Fitting a nanobody to ATP synthase subunit epsilon

How do you grip a patch of beta strands where greasy side chains lie among charged ones? A binder has to cover the nonpolar surface while leaving each nearby charge either a partner or access to water. That is our problem with the ATP synthase F1 subunit epsilon from Bacteroidota.

Here is the target: MKLEIITPEQIVFSGEVSLVTVPGTKGRFTILEHHAPIISSLDAGIITYRVDGNDVNIQSGGGFLEMSNNLISIAVESIDE

And here is our starting nanobody: QVQLVESGGGSVQAGGSLRLSCAASGSISGIVATGWYRQAPGKQRELVAAILSSGFPMYADFVKGRFTISRDNAKNTVYLQMNSLKPEDTAVYYCKALQRKGPDSPDAYSYWGQGTQVTVSS

Co-folded model of the target and the binder:
């Protein structure tokens, strides 16, 4: 599945992933391949995505997630390094 | 290349409203975000609002529901509706567009407009 993570300042990530875990407003949840379409608000917290078997963590300031057509789009207000 | 032209700035009394426009032209394919920034005298440029290609809007905390960002795809124009203006909103407002360098690239070009002055008098 394809993931894009974008802030107003930059494209944080664009590429193929095997999972994404996000801090949803109702709790953290994980999206795997073939997940049903979903729209969710995100709290500030850690977004984790897996590329080639490796997990990458980014700290974000909160935002929005939409999944449709095997594309996960995440918009966040900010990221920390 | 992308060209951005801002308009709609001007002078208004506190409590008033203005609508800023940012018209994009040129090779506009691949724009992933368009936003408004402002810079007051002696201050650093700061994000006001942005709208993503998905239509998702983002606002700085100081906006507090006073501003609304929107996009007209037919005109390739992004608007900033500014209501309940305060003297503290006085600044030059700049439009910025973020354009993906390629279909799968994590890199982007940034383009800036020339700015439009907004002045709010008490």
């Amino acid at each position: 599945m394809k993931l894009e993570i974008i802030t107003p300042e930059q494209i944080v990530f664009s590429g193929e992933v095997s999972l994404v875990t996000v801090p949803g407003t109702k709790g953290r949840f994980t999206i795997l391949e073939h997940h049903a379409p979903i729209i969710s608000s995100l709290d500030a917290g850690i977004i984790t995505y897996r590329v080639d078997g490796n997990d990458v963590n980014i700290q974000s300031g909160g935002g929005f997630l939409e999944m449709s057509n095997n594309l996960i789009s995440i918009a966040v207000e900010s990221i920390d390094e | 290349q992308v060209q951005l032209v801002e308009s709609g700035g001007g002078s208004v009394q506190a409590g008033g409203s203005l609508r800023l426009s940012c018209a994009a032209s040129g090779s506009i394919s691949g724009i992933v975000a368009t936003g408004w920034y402002r810079q007051a005298p002696g201050k650093q440029r700061e994000l006001v609002a942005a709208i993503l290609s998905s239509g998702f809007p983002m606002y700085a905390d100081f906006v507090k529901g006073r501003f609304t960002i929107s996009r007209d795809n037919a005109k390739n124009t992004v608007y900033l509706q500014m209501n309940s203006l305060k003297p503290e909103d006085t600044a030059v407002y700049y439009c910025k567009a973020l354009q993906r360098k390629g279909p799968d690239s994590p890199d982007a070009y940034s383009y800036w407009g020339q700015g439009t002055q907004v002045t709010v008098s008490s």

Every effect I describe comes from a computer's assessment of a predicted structure, and neither structures nor outcomes have been confirmed by experiment. Numbering runs sequentially along each chain, with no antibody scheme. Mutations are always in the binder, and the residues they touch are always the target's. Each mutant is built on, and compared with, the best design so far, which I call the template.

1. We begin with Ala50Val and Phe56Tyr in CDR2. Ala50 rests on target Pro8, and Phe56 lies against Gly63, Phe64 and Ala75. Should the binder carry both, its affinity is predicted to fall. The mutant cannot be placed reliably, so crowding at either spot is only a guess. We keep the template.

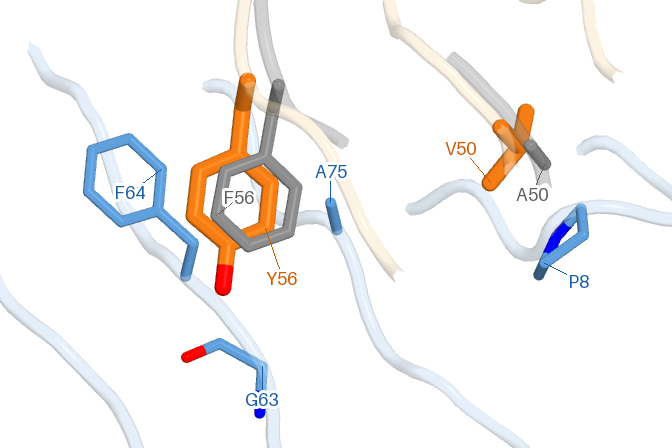
Phe56Tyr and Ala50Val beside target Pro8, Phe64 and Ala75, with old side chains gray, new ones orange and target residues blue. These views use one predicted model apiece and draw its polar contacts as dashes; the text follows the consensus of the predictions, so the two can differ.

2. Next come Val32Phe, Met58Ile and Asp107Tyr, one in each CDR. Val32 touches target Ile6 and Ile11, Met58 meets Pro8, Val76 and Glu77, and Asp107 grazes Ile11. With these applied, predicted binding is greatly reduced. No dependable arrangement emerges, and we cannot single out a culprit.

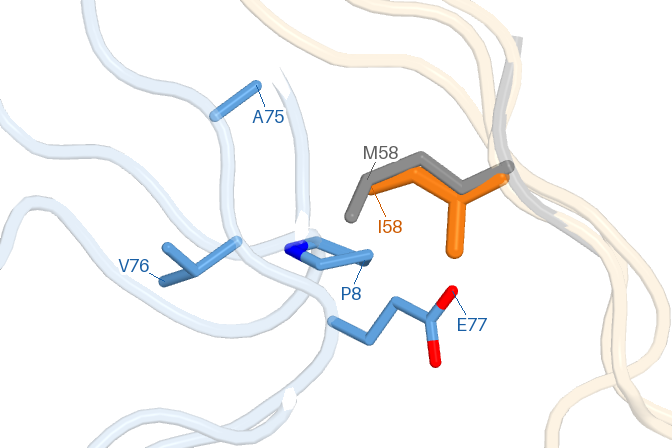
Met58Ile, overlaid on the template's pose, near target Pro8, Ala75, Val76 and Glu77.

3. Now take Ala33Met in CDR1, Ser54Arg in CDR2 and Pro106Val in CDR3. Ala33 and Ser54 have no steady partner, and Pro106 only brushes target Ile11. This trio on the target: a predicted improvement, and our new template. Met33 reaches Pro8, Val106 covers Ile11 and Phe13, and Arg54 forms a salt bridge with Glu66 and a hydrogen bond to Ser68. Three underused positions acquire chemically suitable partners, which probably explains the gain, though we cannot divide the credit.

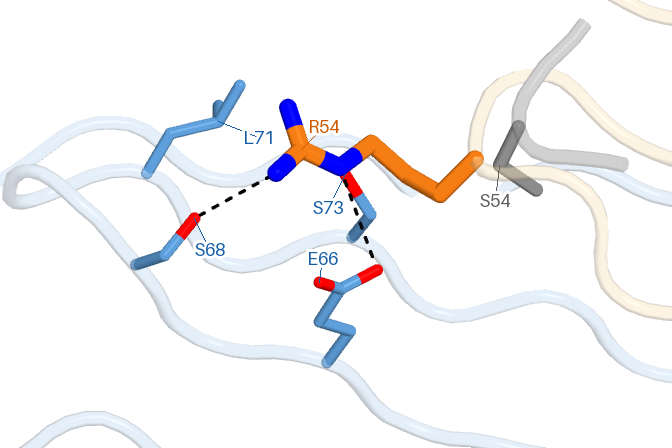
Ser54Arg with target Glu66, Ser68, Leu71 and Ser73.

4. Consider Met58Leu with Ala108Gly. Met58 now contacts target Pro8, Ala75, Val76 and Glu77, while Ala108 in CDR3 sits on Ile11. My comment on this pair: it seems to hurt modelled binding, so the template stays. Leu58 retains its neighbors except Glu77, and Gly108 lets go of Ile11. Losing alanine's methyl group may cost packing and loosen the loop, but either mutation could contribute.

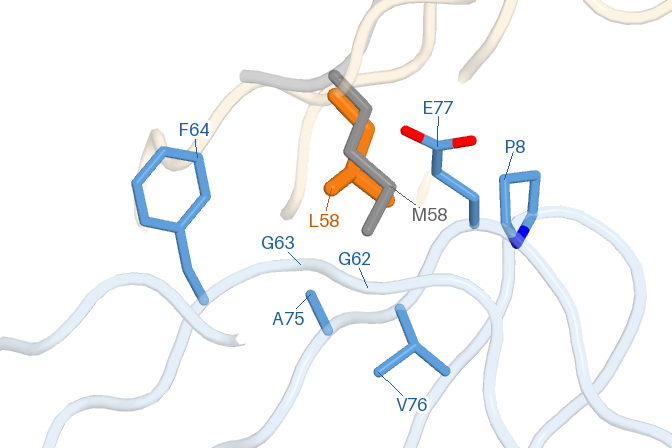
Met58Leu among target Pro8, Phe64, Ala75, Val76 and Glu77.

5. Here we have Arg100Lys and Ala108Ile in CDR3. Both old residues lean on target Ile11, and Arg100 also makes a salt bridge with Glu4 and a hydrogen bond to Ser14. The computed effect on binding is severely detrimental, and there is no trustworthy complex to inspect. Perhaps lysine misses arginine's reach, or isoleucine needs more room than it finds.

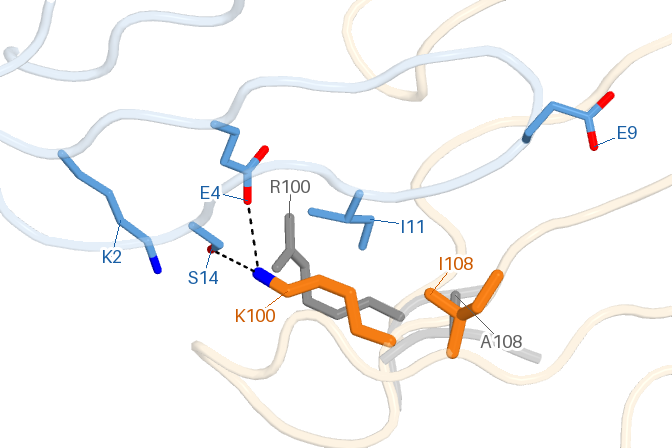
Arg100Lys and Ala108Ile near target Glu4, Ile11 and Ser14.

6. Met58Thr and Arg100Asp change the methionine beside target Pro8 and Val76 and the arginine paired with Glu4. The thing to know about this mutant is that it greatly weakens the predicted interaction. Its position on the target is uncertain. Aspartate would plausibly repel Glu4, and threonine offers less nonpolar surface than methionine.

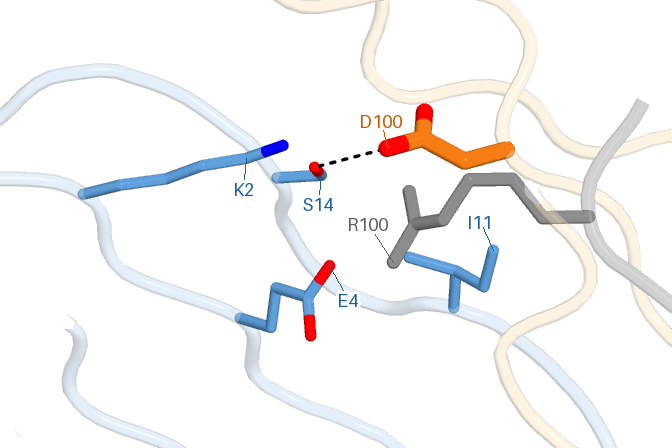
Arg100Asp with target Lys2, Glu4, Ile11 and Ser14.

7. In CDR3 again, we try Leu98Phe and Asp104Ser. Leu98 lies along target Glu9 and Gln10, and Asp104 forms a salt bridge with Lys2. Should the binder carry these, its expected affinity drops steeply. The prediction settles on no clear geometry, but serine cannot supply the negative charge, and the ring may fit poorly.

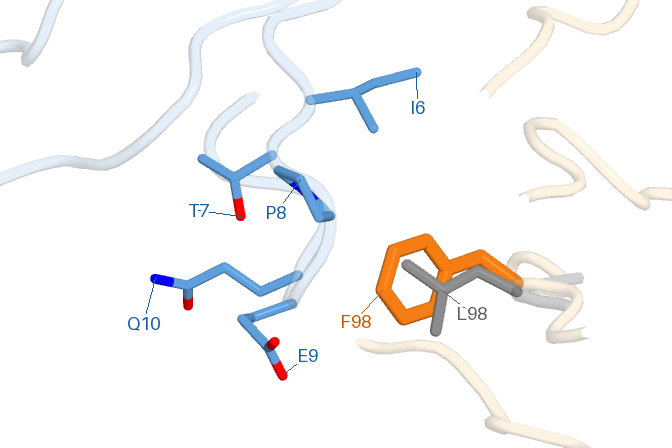
Leu98Phe beside the target stretch from Ile6 to Gln10.

8. What about Pro57Ser with Asp104Glu? Pro57 in CDR2 has no lasting contact, and Asp104 pairs with target Lys2. With both applied, predicted binding is roughly maintained, and we keep the template. Ser57 skims Phe64, while Glu104 preserves the salt bridge. This suggests that position 104 tolerates extra length when its charge remains.

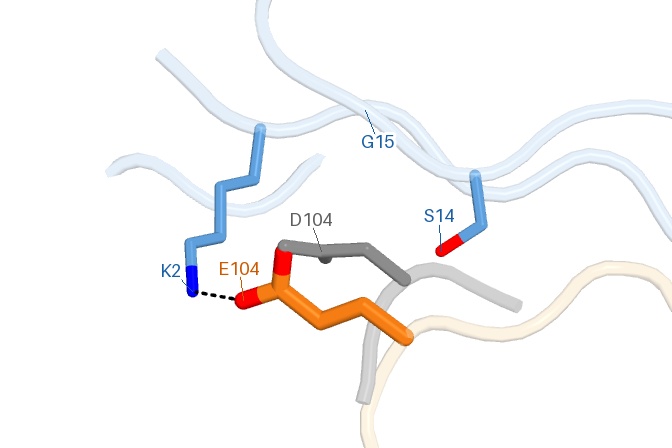
Asp104Glu with target Lys2, Ser14 and Gly15.

9. This mutant combines Val32Ala, Phe56Tyr and Leu98Glu. In the template, Val32 touches target Ile11, Phe56 meets Phe64 and Glu66, and Leu98 meets Glu9 and Gln10. These three on the target: a large predicted impairment, with no reliable placement. Alanine may leave Ile11 less covered, and glutamate would put like charges together near Glu9. Tyr56 has now appeared in two poorer mutants, though never alone.

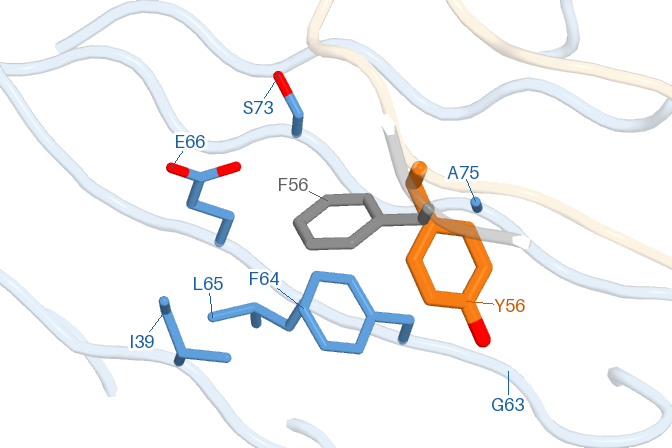
Phe56Tyr among target Phe64, Leu65, Glu66, Ser73 and Ala75.

10. Now we pair Pro57Ile with Met58Leu. Pro57 has no regular partner, while Met58 lies against target Pro8, Ala75, Val76 and Glu77. My comment here: the pair seems to help modelled binding, and it becomes the template. Ile57 only grazes Phe64, and Leu58 trades Ala75 for Phe64. Nearby, binder Leu52 gains Pro8 and binder Phe56 gains Ser73 and Ala75, although binder Arg100 loses its hydrogen bond to Ser14. Since Met58Leu also appears in a poorer mutant, its company evidently matters, and here CDR2 may settle more snugly as a whole.

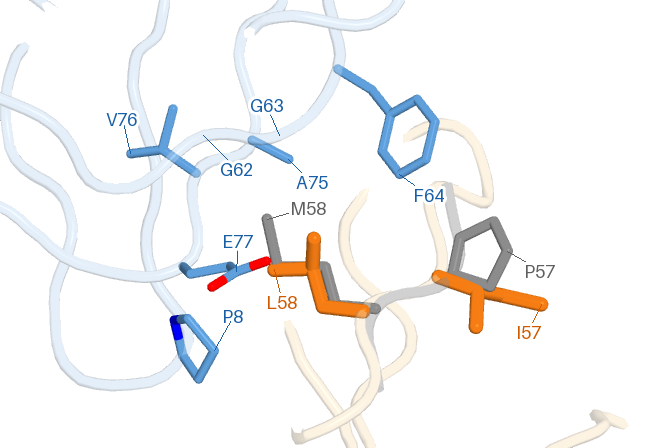
Met58Leu and Pro57Ile near target Pro8, Phe64, Val76 and Glu77.

11. Next are Phe56Leu, Asp104Gly and Ala108Gly. Phe56 now spans target Phe64, Leu65, Glu66, Ser73 and Ala75, Asp104 holds Lys2, and Ala108 touches Ile11. The predicted effect on binding is unfavorable. Leu56 keeps Phe64, Ser73 and Ala75, but the glycines give up the salt bridge and the Ile11 contact. Those losses, perhaps with a floppier CDR3, could account for the decline.

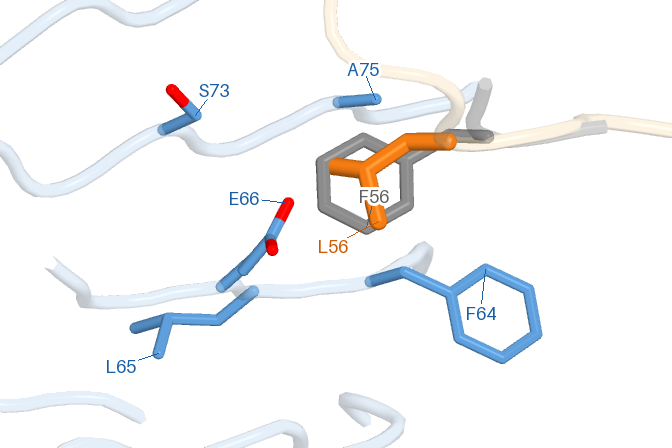
Phe56Leu with target Phe64, Leu65, Glu66, Ser73 and Ala75.

12. Met33Ile and Asp104His alter the residues facing target Pro8 and Lys2, respectively. The thing to know is that they sharply weaken the computed interaction. Ile33 still touches Pro8, and His104 lies against Lys2 and hydrogen-bonds to it. A mostly neutral histidine is probably a poor substitute for a carboxylate, although branching at position 33 may also matter.

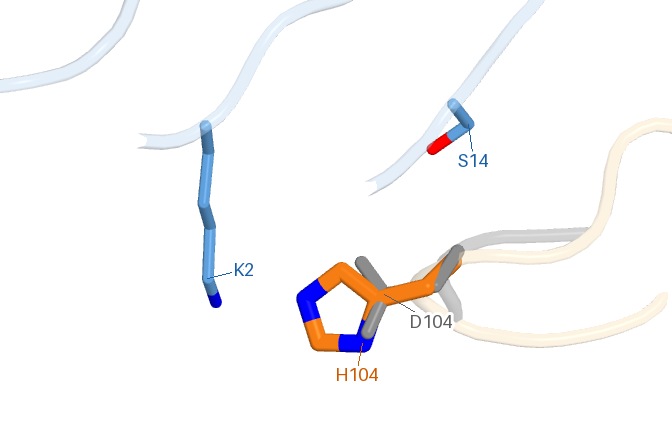
Asp104His beside target Lys2 and Ser14.

13. Take Arg54Ser with Asp104Asn. Arg54 pairs with target Glu66 and rests on Ser73, while Asp104 pairs with Lys2. Should the binder carry both mutations, its predicted affinity falls a long way. Ser54 has no steady contact, and Asn104 offers Lys2 only a hydrogen bond. Removing both charge pairs is the likely cause.

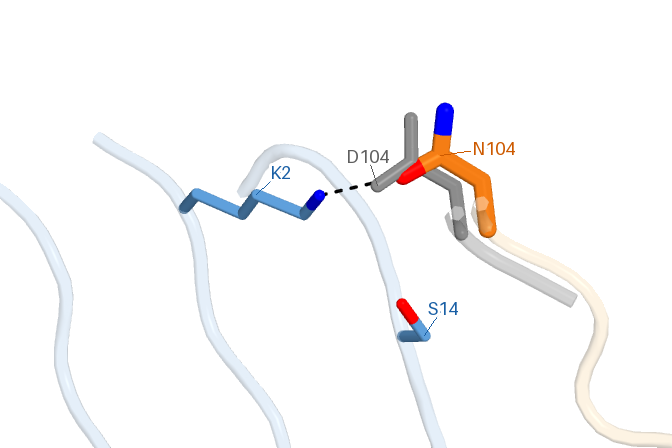
Asp104Asn beside target Lys2 and Ser14.

14. We turn to Leu52Lys in CDR2 and Ser105Thr in CDR3. Leu52 covers target Ile6, Thr7, Pro8 and Ala75, while Ser105 brushes Ile11 and Ser14. With these applied, binding is expected to be reduced. Thr105 behaves much as serine does. Lys52 touches Ile6 and gains a salt bridge with Glu4, but binder Arg54 loses Glu66 and Ser73, and binder Val32 loses Ile11. The new charge pair may come at the expense of established contacts.

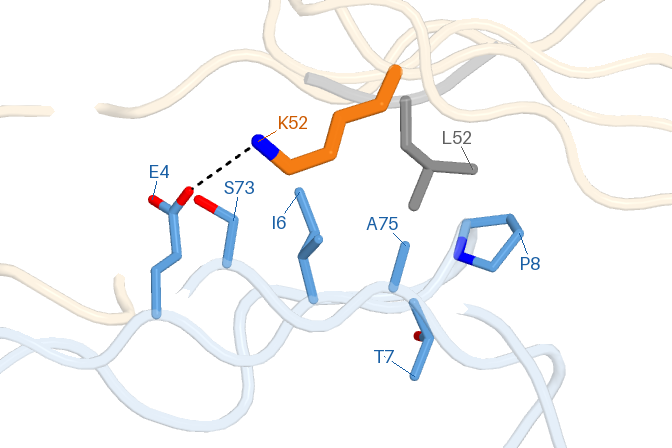
Leu52Lys among target Glu4, Ile6, Thr7, Pro8 and Ala75.

15. Arg54Trp, Phe56Ile and Leu58Met all lie in CDR2. Arg54 pairs with target Glu66, Phe56 spans the strands bearing Phe64 and Ala75, and Leu58 meets Pro8, Phe64, Val76 and Glu77. This set on the target: a major predicted impairment. Trp54 lies on Ile6 and Ser73, Ile56 retains only Phe64 and Ala75, and Met58 exchanges Phe64 for Ala75. Tryptophan's bulk apparently cannot make up for a missing salt bridge and thinner packing at position 56.

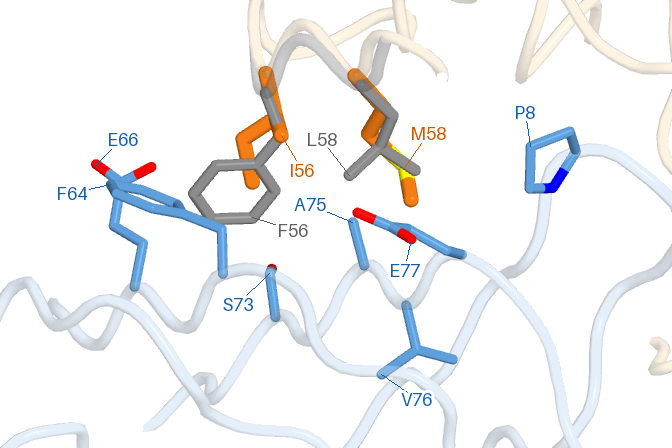
Leu58Met and Phe56Ile near target Pro8, Phe64, Glu66, Ala75 and Glu77.

16. Now consider Leu52Ser with Phe56Leu. Leu52 contacts target Ile6 through Pro8 and Ala75, and Phe56 contacts Phe64 through Glu66, Ser73 and Ala75. My comment on these: they seem to help predicted binding, and we adopt both into the template. Ser52 scarcely reaches Ile6, while Leu56 fits against Phe64, Glu66, Ser73, Ile74 and Ala75. Binder Met33, Arg54 and Leu58 pick up Ile6, Leu71 and Ala75, respectively, though Leu58 leaves Phe64. Smaller side chains may let their neighbors settle in, but the contacts alone do not fully explain the gain.

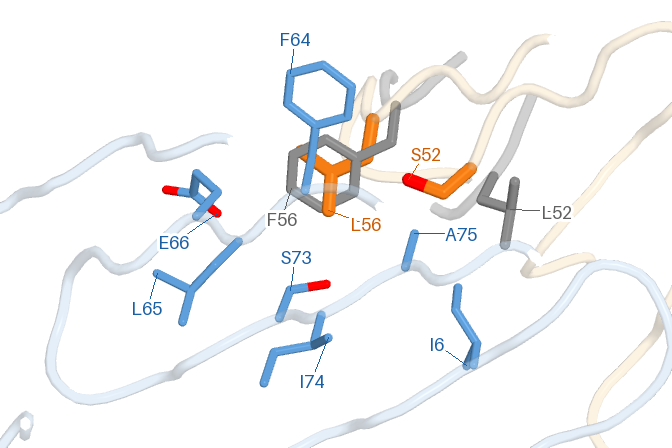
Phe56Leu and Leu52Ser with target Ile6, Phe64, Glu66, Ser73, Ile74 and Ala75.

17. Here are Leu56Met, Leu98Gln and Asp104Asn. Leu56 occupies the patch just described, Leu98 lies along target Glu9 and Gln10, and Asp104 pairs with Lys2. The modelled effect on binding is strongly detrimental, so the template stands. Gln98 adds hydrogen bonds to the backbone of Thr7, Pro8 and Gln10, but Met56 loses Glu66 and Ile74, and Asn104 swaps its salt bridge for a hydrogen bond. The new polar contacts presumably fail to repay those losses.

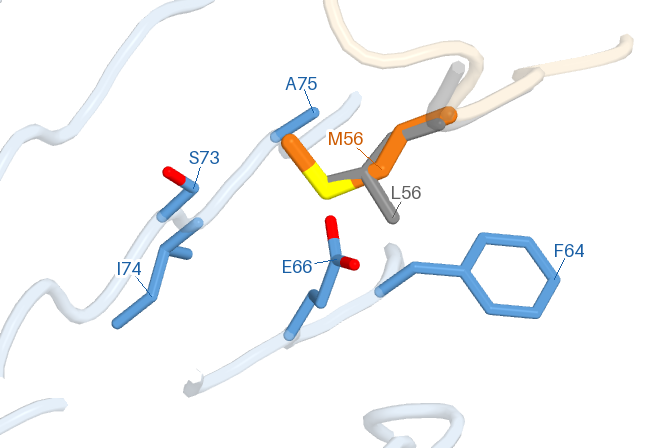
Leu56Met among target Phe64, Glu66, Ser73, Ile74 and Ala75.

The best design overall is mutant 16, which carries Ala33Met, Leu52Ser, Ser54Arg, Phe56Leu, Pro57Ile, Met58Leu and Pro106Val. Its interface is modelled with confidence, and its predicted binding is far better than that of our starting nanobody.

Here is its sequence: QVQLVESGGGSVQAGGSLRLSCAASGSISGIVMTGWYRQAPGKQRELVAAISSRGLILYADFVKGRFTISRDNAKNTVYLQMNSLKPEDTAVYYCKALQRKGPDSVDAYSYWGQGTQVTVSS

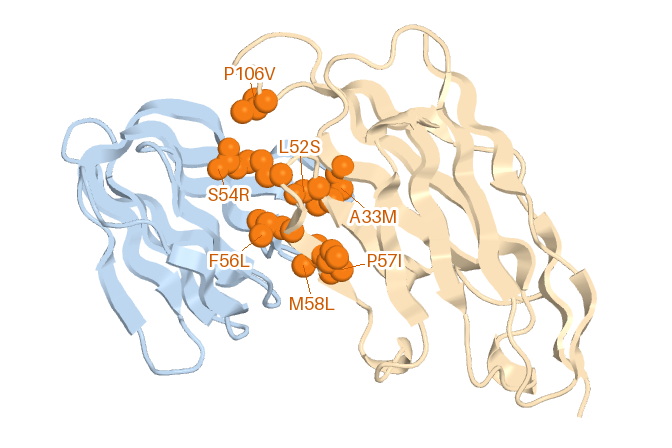
The whole final complex, with the target pale blue, the binder pale orange and side chains that differ from the start as orange spheres.

So what does this target want? The predictions favor nonpolar side chains of well-matched size. Binder Met33, Leu47, Ala50 and Leu58 surround target Pro8, and binder Leu56 covers the strands bearing Phe64 and Ala75. Binder Val32, Val106 and Ala108 gather on target Ile11, while binder Leu98 lies along Glu9 and Gln10. Position 52 can be small, at least alongside Leu56.

Around that packing, the predictions favor complementary charges: binder Arg54 for target Glu66, Arg100 for Glu4, and Lys96, helped by a hydrogen bond from binder Tyr37, for Glu9. Target Lys2 is best served by an acid at binder position 104, where aspartate and glutamate both appear to work and every mutant lacking the charge fares worse.

Because the mutations always come in groups, the warnings are inferences. The predictions favor avoiding glycine or a bulky residue at 108, tyrosine at 56, beta-branched residues at 58, and aromatic or polar replacements at 98. Above all, they favor keeping the established salt bridges, even when a replacement offers a new contact in exchange.